Minibinder variants against an AtuA-like ferredoxin-fold protein

Target, an AtuA-like ferredoxin-fold domain-containing protein from Actinomycetes: MGPTRRAPLGLIAGARSGDKGGSANVGLWVHTDEQWRWLANTLTVEFLKELLPETAELDVTRHVLPNLRALNFVIEGILGQGVAYQARFDPQAKGLGEWLRSRHVDIPETLL

Starting minibinder, 94 residues: PSPKEVRKAAKRILRLLKKIQKVFKKLDKGEEDKKLLRKLKKLIKKAYNLLKEGSAKDPDFKEKLLYFVSGNLFAEFLASVLIDQLEIEEAKNN

The two are predicted to dock like this:
Amino acid sequence: MGPTRRAPLGLIAGARSGDKGGSANVGLWVHTDEQWRWLANTLTVEFLKELLPETAELDVTRHVLPNLRALNFVIEGILGQGVAYQARFDPQAKGLGEWLRSRHVDIPETLL
Amino acid sequence: PSPKEVRKAAKRILRLLKKIQKVFKKLDKGEEDKKLLRKLKKLIKKAYNLLKEGSAKDPDFKEKLLYFVSGNLFAEFLASVLIDQLEIEEAKNN
Repeated sequence: MGPTRRAPLGLIAGARSGDKGGSANVGLWVHTDEQWRWLANTLTVEFLKELLPETAELDVTRHVLPNLRALNFVIEGILGQGVAYQARFDPQAKGLGEWLRSRHVDIPETLL
Repeated sequence: PSPKEVRKAAKRILRLLKKIQKVFKKLDKGEEDKKLLRKLKKLIKKAYNLLKEGSAKDPDFKEKLLYFVSGNLFAEFLASVLIDQLEIEEAKNN
């Protein structure tokens, strides 16, 4: 992995999020096979919790959709359980995908 | 194309996105095998090709599709992914 640049994930990734029964779904996708290999190996559940600390104590399931170069995270209880999330006042989790895209990560320069 | 034709095309895509959603629900429950993955690949390809055809006939088709699937969270996600992929393909061909 060559040199990296600290940059928002959204430079290479699209996202869409929303609620389902007190939980949130956060979908995230990239556009090339090289970006996909990096994303799938880098954005683990543990790394997601580093980027979104409000999820640290919640059950998170990662679904890998390689045909779409996409990940979908199901974050249990975020809408009704966490004081930190309630303080953000995003009751339908519509902003969560954009929040994830705004997080700065070390992105290999060849992917930019 | 008429508004009726556009709605009919969007409805066909939505039906495919719903089928894709059903496959993902089975995968969420741990029902994984090669047959499900092959079905998923075929459904995604069919939906993408219909999106491409609709977009070629109507410059507003992508927005109309997103409006049509509004309220179905997973369909919105899938449509957004496919639209983004198509826009990249279109940019390469200009």

The site spans target strands carrying R16, G27, W29, H63, L65 and A70, and a short helical stretch carrying N67 and L68. Binder helix 4 lies across the strands and presents L73, E76, F77, S80, V81, D84 and I88. Helix 1 contributes F24 and D28, and helix 2 contributes I44.

All structures and binding outcomes here are computed, not measured. Each round tests one substitution in the binder against the baseline, meaning the best design so far, and only a substitution that improves on it is carried forward.

1. Introduce V81M and what you get is a decline in predicted binding. V81, on helix 4, rests against target W29 and L68, whereas the methionine variant cannot be placed reliably on the target. A short, branched side chain probably fits between these residues better than a long, flexible one. V81 stays.

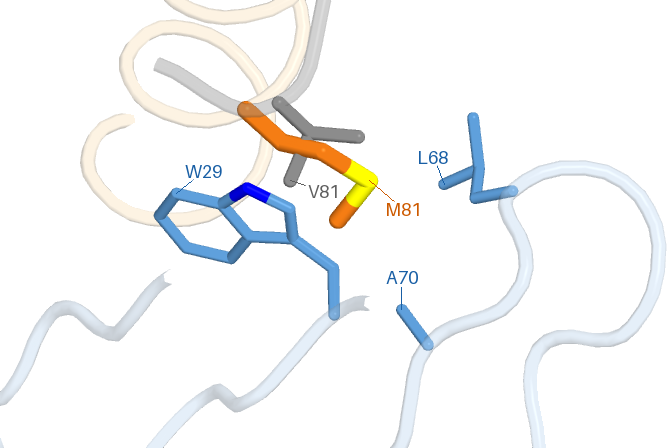
V81M beside target W29, L68 and A70, with the old side chain in gray, the new one in orange and target residues in blue. These views use one predicted model apiece and draw its polar contacts as dashes; some don't hold up in repeat predictions, and the text doesn't count them.

2. Predicted binding to the target under F77E is severely impaired. The F77 ring on helix 4 covers target G27, W29 and A70, and with glutamate there is no dependable model of the complex. Glycine and alanine leave room on a strand surface for a large ring, and burying a charge in its place is likely to be costly.

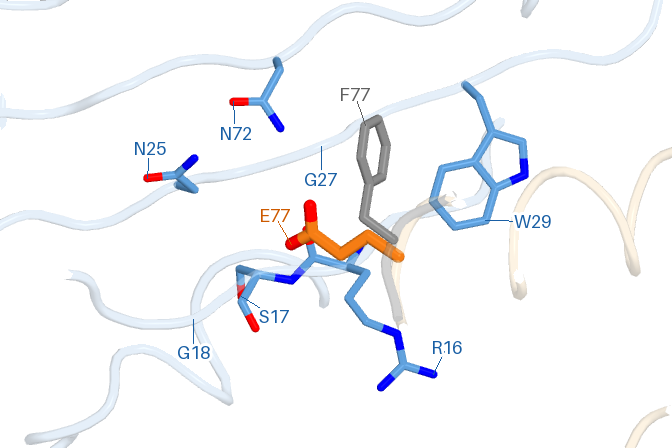
F77E, with the variant laid onto the earlier design's pose, near target R16, N25, G27, W29 and N72.

3. The F74Y variant is built from the baseline. Toward the target, it is predicted to be neither stronger nor weaker. F74, on helix 4, only grazes target N72, and tyrosine grazes both L65 and N72. The ring is preserved and the added hydroxyl finds no steady partner, which may explain the tie. F74 stays.

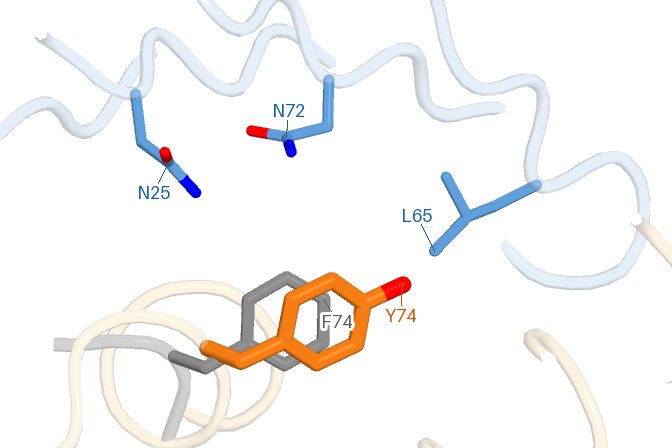
F74Y with target N25, L65 and N72.

4. The modelled interaction made by the F24V variant keeps about the strength of the baseline. Phenylalanine and valine at this helix 1 position both lean on target L65. A smaller nonpolar side chain seems sufficient for that contact, but it offers no advantage and is not carried forward.

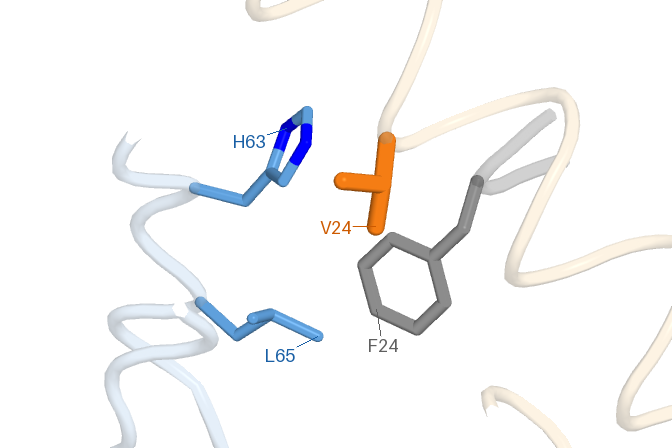
F24V next to target H63 and L65.

5. With I44N in place, the target is predicted to be engaged less well than by the baseline. I44, on helix 2, sits against target N67 and L68, while the asparagine variant has no well-defined bound position. Although asparagine can form hydrogen bonds, it probably cannot replace the nonpolar surface that isoleucine offers to target L68.

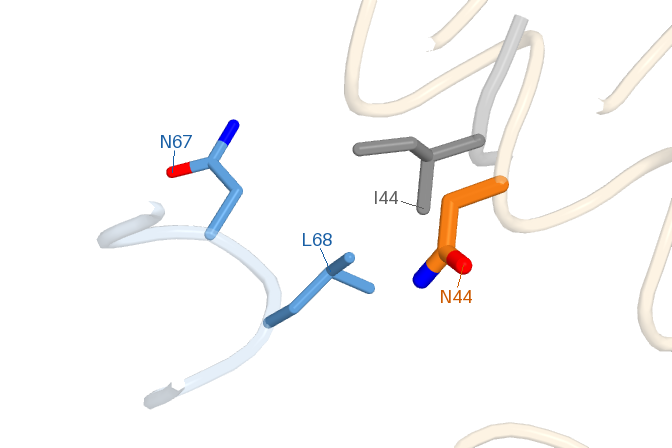
I44N facing target N67 and L68.

6. Introduce F74T and predicted binding declines. F74 makes only light contact with target N72, yet with threonine the binder's placement becomes uncertain. That contact alone does not explain the loss. Since tyrosine is tolerated, the aromatic ring may fill space or support helix 4 in a way that a small, beta-branched residue cannot.

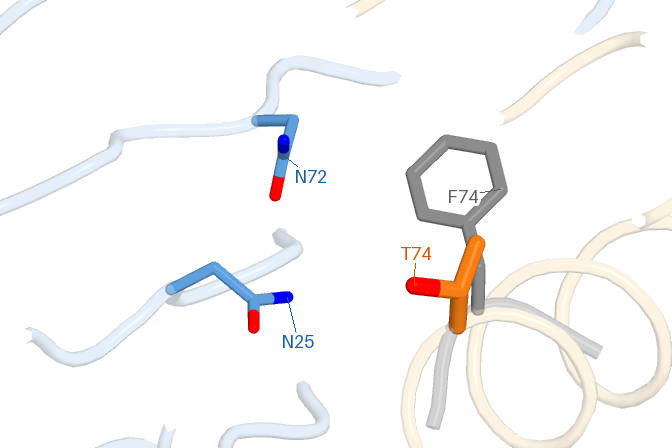
F74T near target N25 and N72.

7. Under F77Q, computed binding to the target is greatly impaired. The ring that covers target G27, W29 and A70 is gone, and no trustworthy bound arrangement emerges. Glutamine is neutral and, like glutamate, fares very poorly, so charge is unlikely to be the whole explanation. Both remove a broad, flat, nonpolar surface.

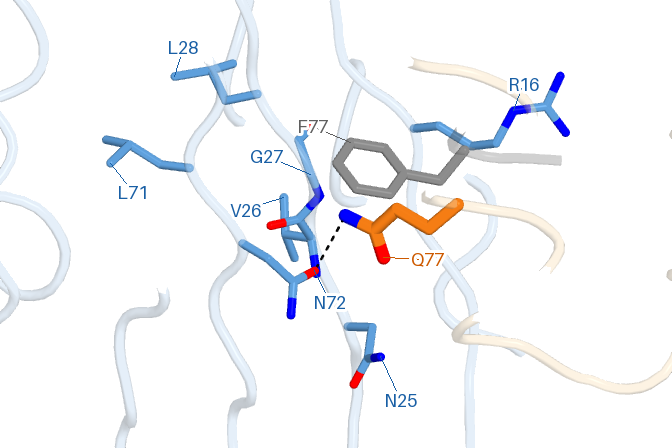
F77Q among target R16, N25, G27, L71 and N72.

8. Built from the baseline, the D84E variant is predicted to be much the weaker binder. D84, on helix 4, hydrogen-bonds to target W29 and H31 and also lies against H31. The glutamate variant cannot be positioned with confidence. Its charge is unchanged and its side chain is one methylene longer, suggesting that these bonds depend on the shorter reach of aspartate.

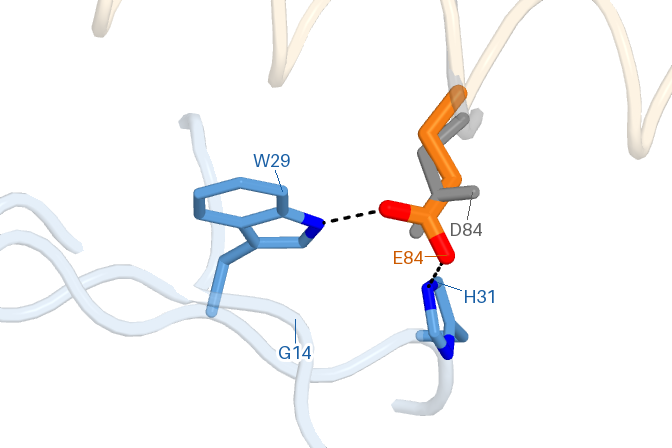
D84E with target G14, W29 and H31.

9. The interaction made by the S80D variant roughly keeps the predicted strength of the baseline. S80, on helix 4, hydrogen-bonds to target R16 and touches W29. Aspartate contacts both and forms a salt bridge with R16, while binder E76 gains packing against that arginine. The cost of desolvating a second acid near E76 may offset the new bridge. S80 stays.

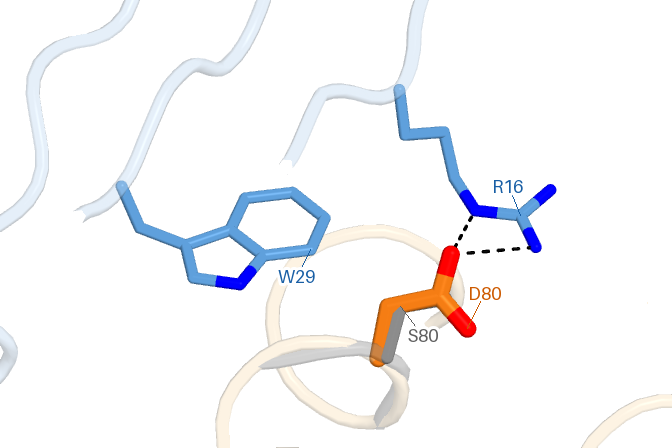
S80D beside target R16 and W29.

10. With L82W in place, modelled engagement of the target is worse than for the baseline. L82, on helix 4, just brushes target L68, and the tryptophan variant gives no reliable picture of the interface. There is little direct contact to lose, so the bulky indole may instead crowd the target or the binder's neighbouring helices.

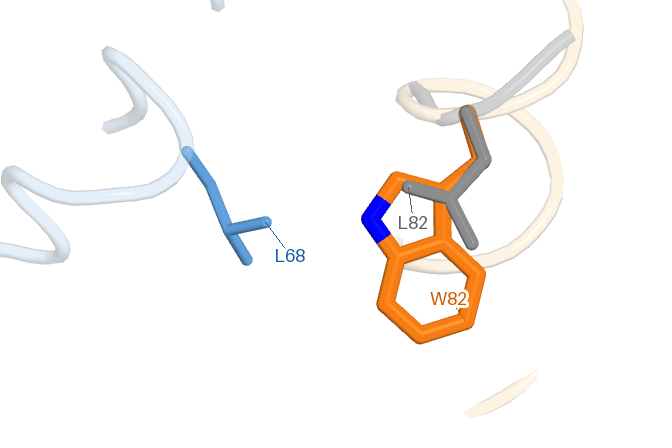
L82W near target L68.

11. Introduce L78F and the result is a steep decline in predicted binding. L78 is another helix 4 residue with only a glancing contact to target L68, and phenylalanine leaves the bound position unresolved. The contacts do not account for so large a loss. One possibility is that the rigid ring disturbs the packing that holds helix 4 in place.

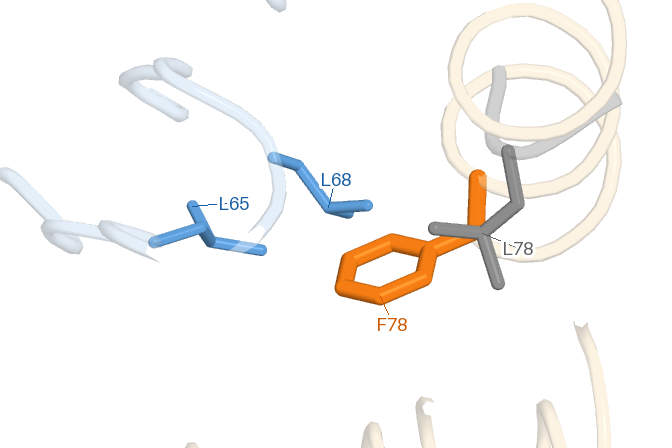
L78F with target L65 and L68.

12. Binding to the target under Q85L is predicted to be preserved. Q85, on helix 4, has no lasting contact with the target, and leucine only just reaches target R69. The position appears too peripheral for added hydrophobicity to help. The baseline is still the starting design.

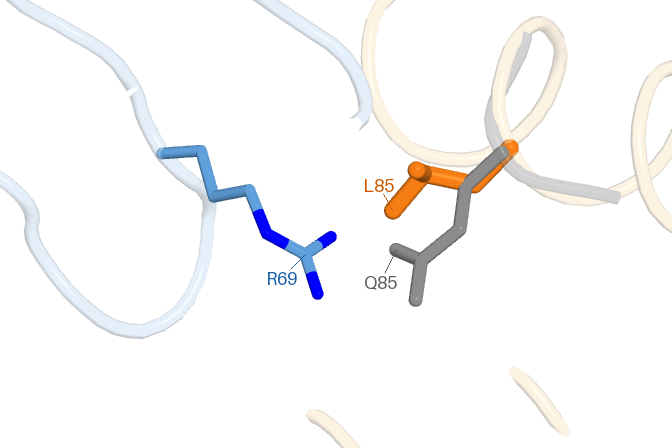
Q85L next to target R69.

13. The L40Q variant is built from the baseline. Toward the target, it is predicted to be by far the stronger binder. L40, on helix 2, scarcely meets target N67, whereas glutamine hydrogen-bonds to it. The backbone of binder L37 gains a hydrogen bond to N67 as well. An amide can both donate and accept hydrogen bonds, so it suits an asparagine neighbour, and the new bonds plausibly anchor helix 2. L40Q joins the baseline.

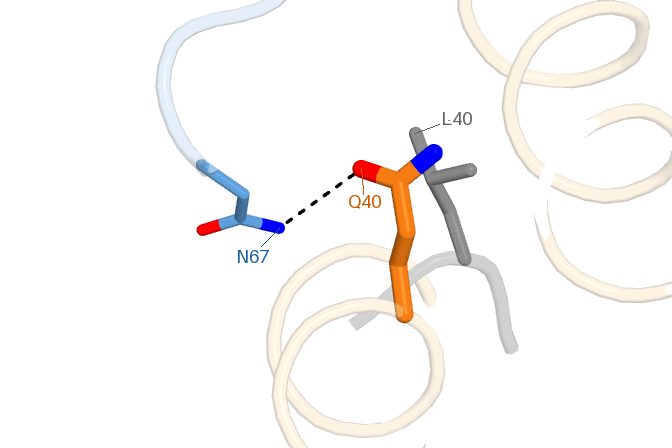
L40Q facing target N67.

14. The interaction made by the F77Y variant loses a great deal of predicted strength against the new baseline. In that baseline, F77 contacts target G27, W29, L65 and A70. Tyrosine keeps G27 and W29 and hydrogen-bonds to the backbone of target L71, but loses the packing against L65 and A70. Accommodating the hydroxyl probably shifts the ring and buries a polar group, at a cost that the new bond does not repay. F77 stays.

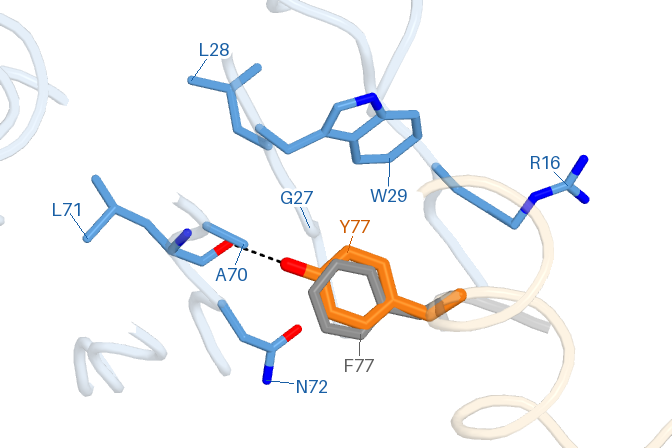
F77Y among target G27, W29, A70, L71 and N72.

15. With F24Q in place, the target is predicted to be engaged better than by the baseline. F24 here lies against target H63 and L65. Glutamine keeps the L65 contact and adds a hydrogen bond to the backbone of target V64. Elsewhere, binder D28 gains packing against target H63, and binder D84 loses its packing against target H31. Together with the earlier tie for valine, this suggests that the ring is dispensable and that the gain comes from reaching the strand backbone. F24Q joins L40Q in the baseline.

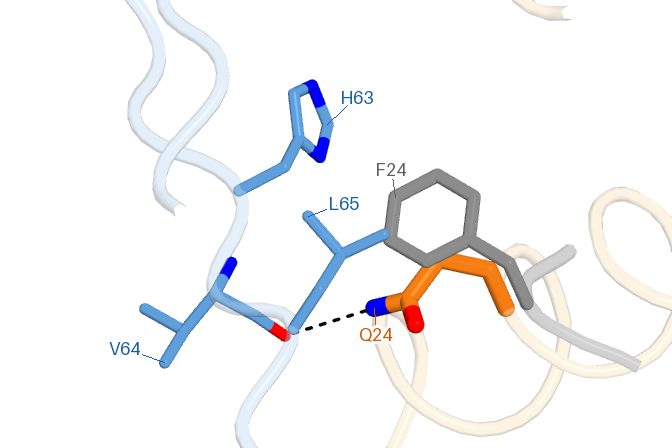
F24Q alongside target H63, V64 and L65.

16. Introduce S80A and there is no real shift in predicted binding. In the current baseline, S80 rests against target R16 and W29 without a hydrogen bond, and alanine keeps only the R16 contact. As aspartate also ties with serine, the hydroxyl seems to matter little. S80A is not carried forward.

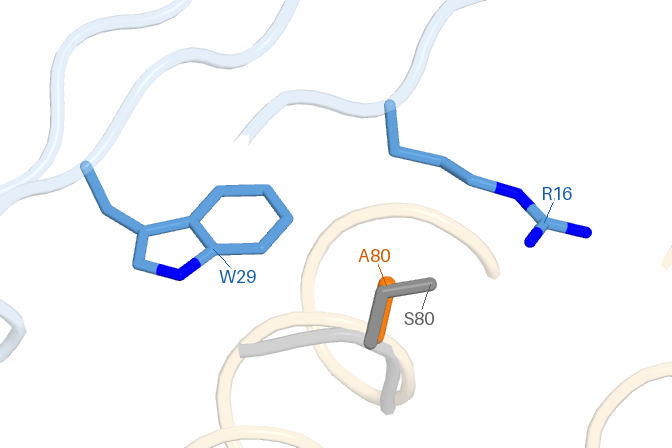
S80A with target R16 and W29.

17. Computed binding under E76G is preserved. E76, on helix 4, forms a salt bridge with target R16, which glycine reduces to a faint contact. Salt bridges open to water often contribute little net energy, and that may be the case here. With nothing gained, E76 stays.

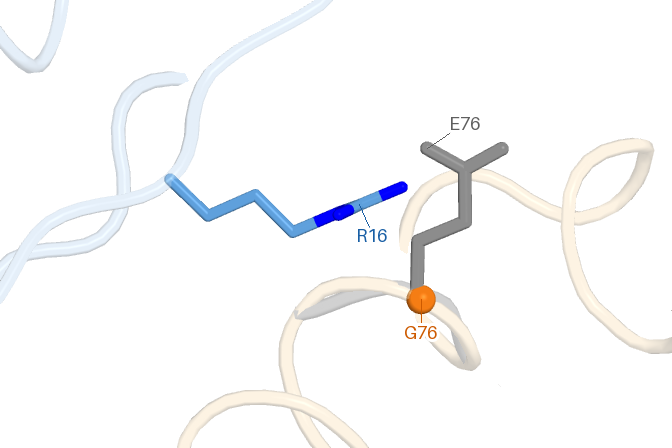
E76G beside target R16.

18. Built from the baseline, the L66K variant is expected to bind neither more strongly nor more weakly. L66, on helix 3, skims target R16, and lysine makes no persistent target contact. The flexible side chain can presumably turn toward solvent and avoid the arginine's like charge. L66 stays.

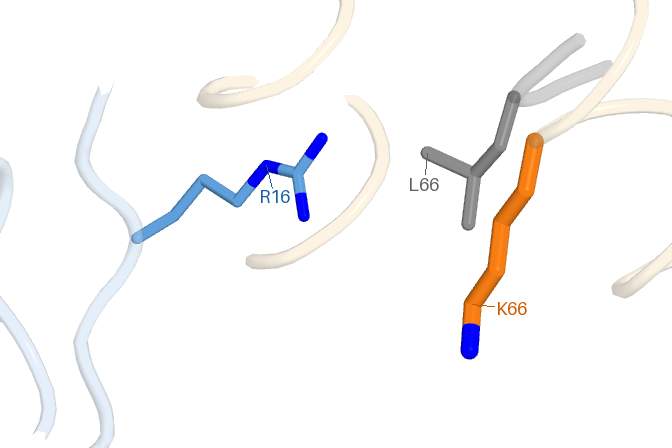
L66K near target R16.

19. The interaction made by the G30D variant keeps about the predicted strength of the baseline. Position 30 lies in a binder loop, where neither glycine nor aspartate is in regular contact with the target. The added charge probably sits too far from the interface to matter, and it is not carried forward.

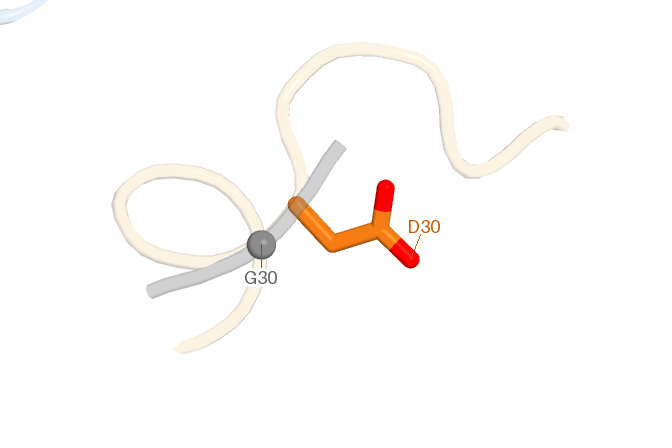
G30D, with no target residue close enough to be drawn.

The best design overall is L40Q/F24Q, which has a confidently modelled interface and is predicted to bind far better than the start. Its sequence is: PSPKEVRKAAKRILRLLKKIQKVQKKLDKGEEDKKLLRKQKKLIKKAYNLLKEGSAKDPDFKEKLLYFVSGNLFAEFLASVLIDQLEIEEAKNN

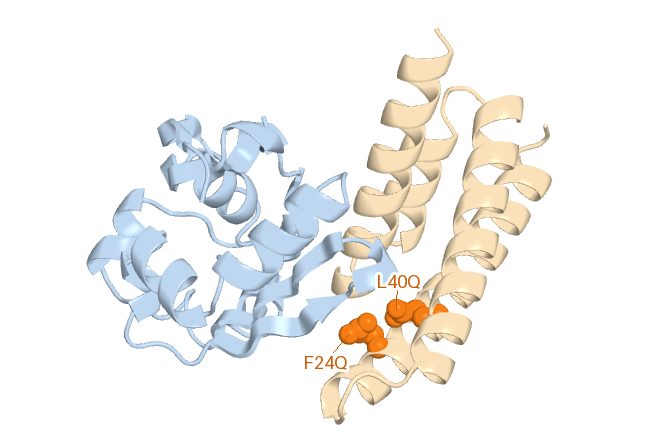
The whole L40Q/F24Q complex, with the target in pale blue, the binder in pale orange and the side chains that differ from the start as orange spheres.

Against this target, the predictions favor a closely fitted nonpolar centre. Binder F77 covers target G27, W29, L65, A70 and N72 in the final model, and glutamate, glutamine and even tyrosine are all large setbacks there. Position 81 favors compact valine over methionine against target W29 and L68, and position 44 favors isoleucine over asparagine against target N67 and L68. Position 74, by target L65, accepts either aromatic residue tested but does worse with threonine.

Around that centre, the predictions favor hydrogen bonds from side chains of suitable length: glutamine at 40 for target N67, glutamine at 24 for the backbone of target V64, and aspartate rather than glutamate at 84 for target W29 and H31. Binder D28, L73 and I88 and the backbone of L37 also contact the target, but the preferences of those positions are untested.

Adding or removing a salt bridge to target R16 makes little predicted difference, as do the substitutions tried at binder positions 30, 66 and 85. The changes that the predictions argue against are polar groups at 44 and 77, longer side chains at 81 and 84, and aromatic bulk in place of the leucines at 78 and 82.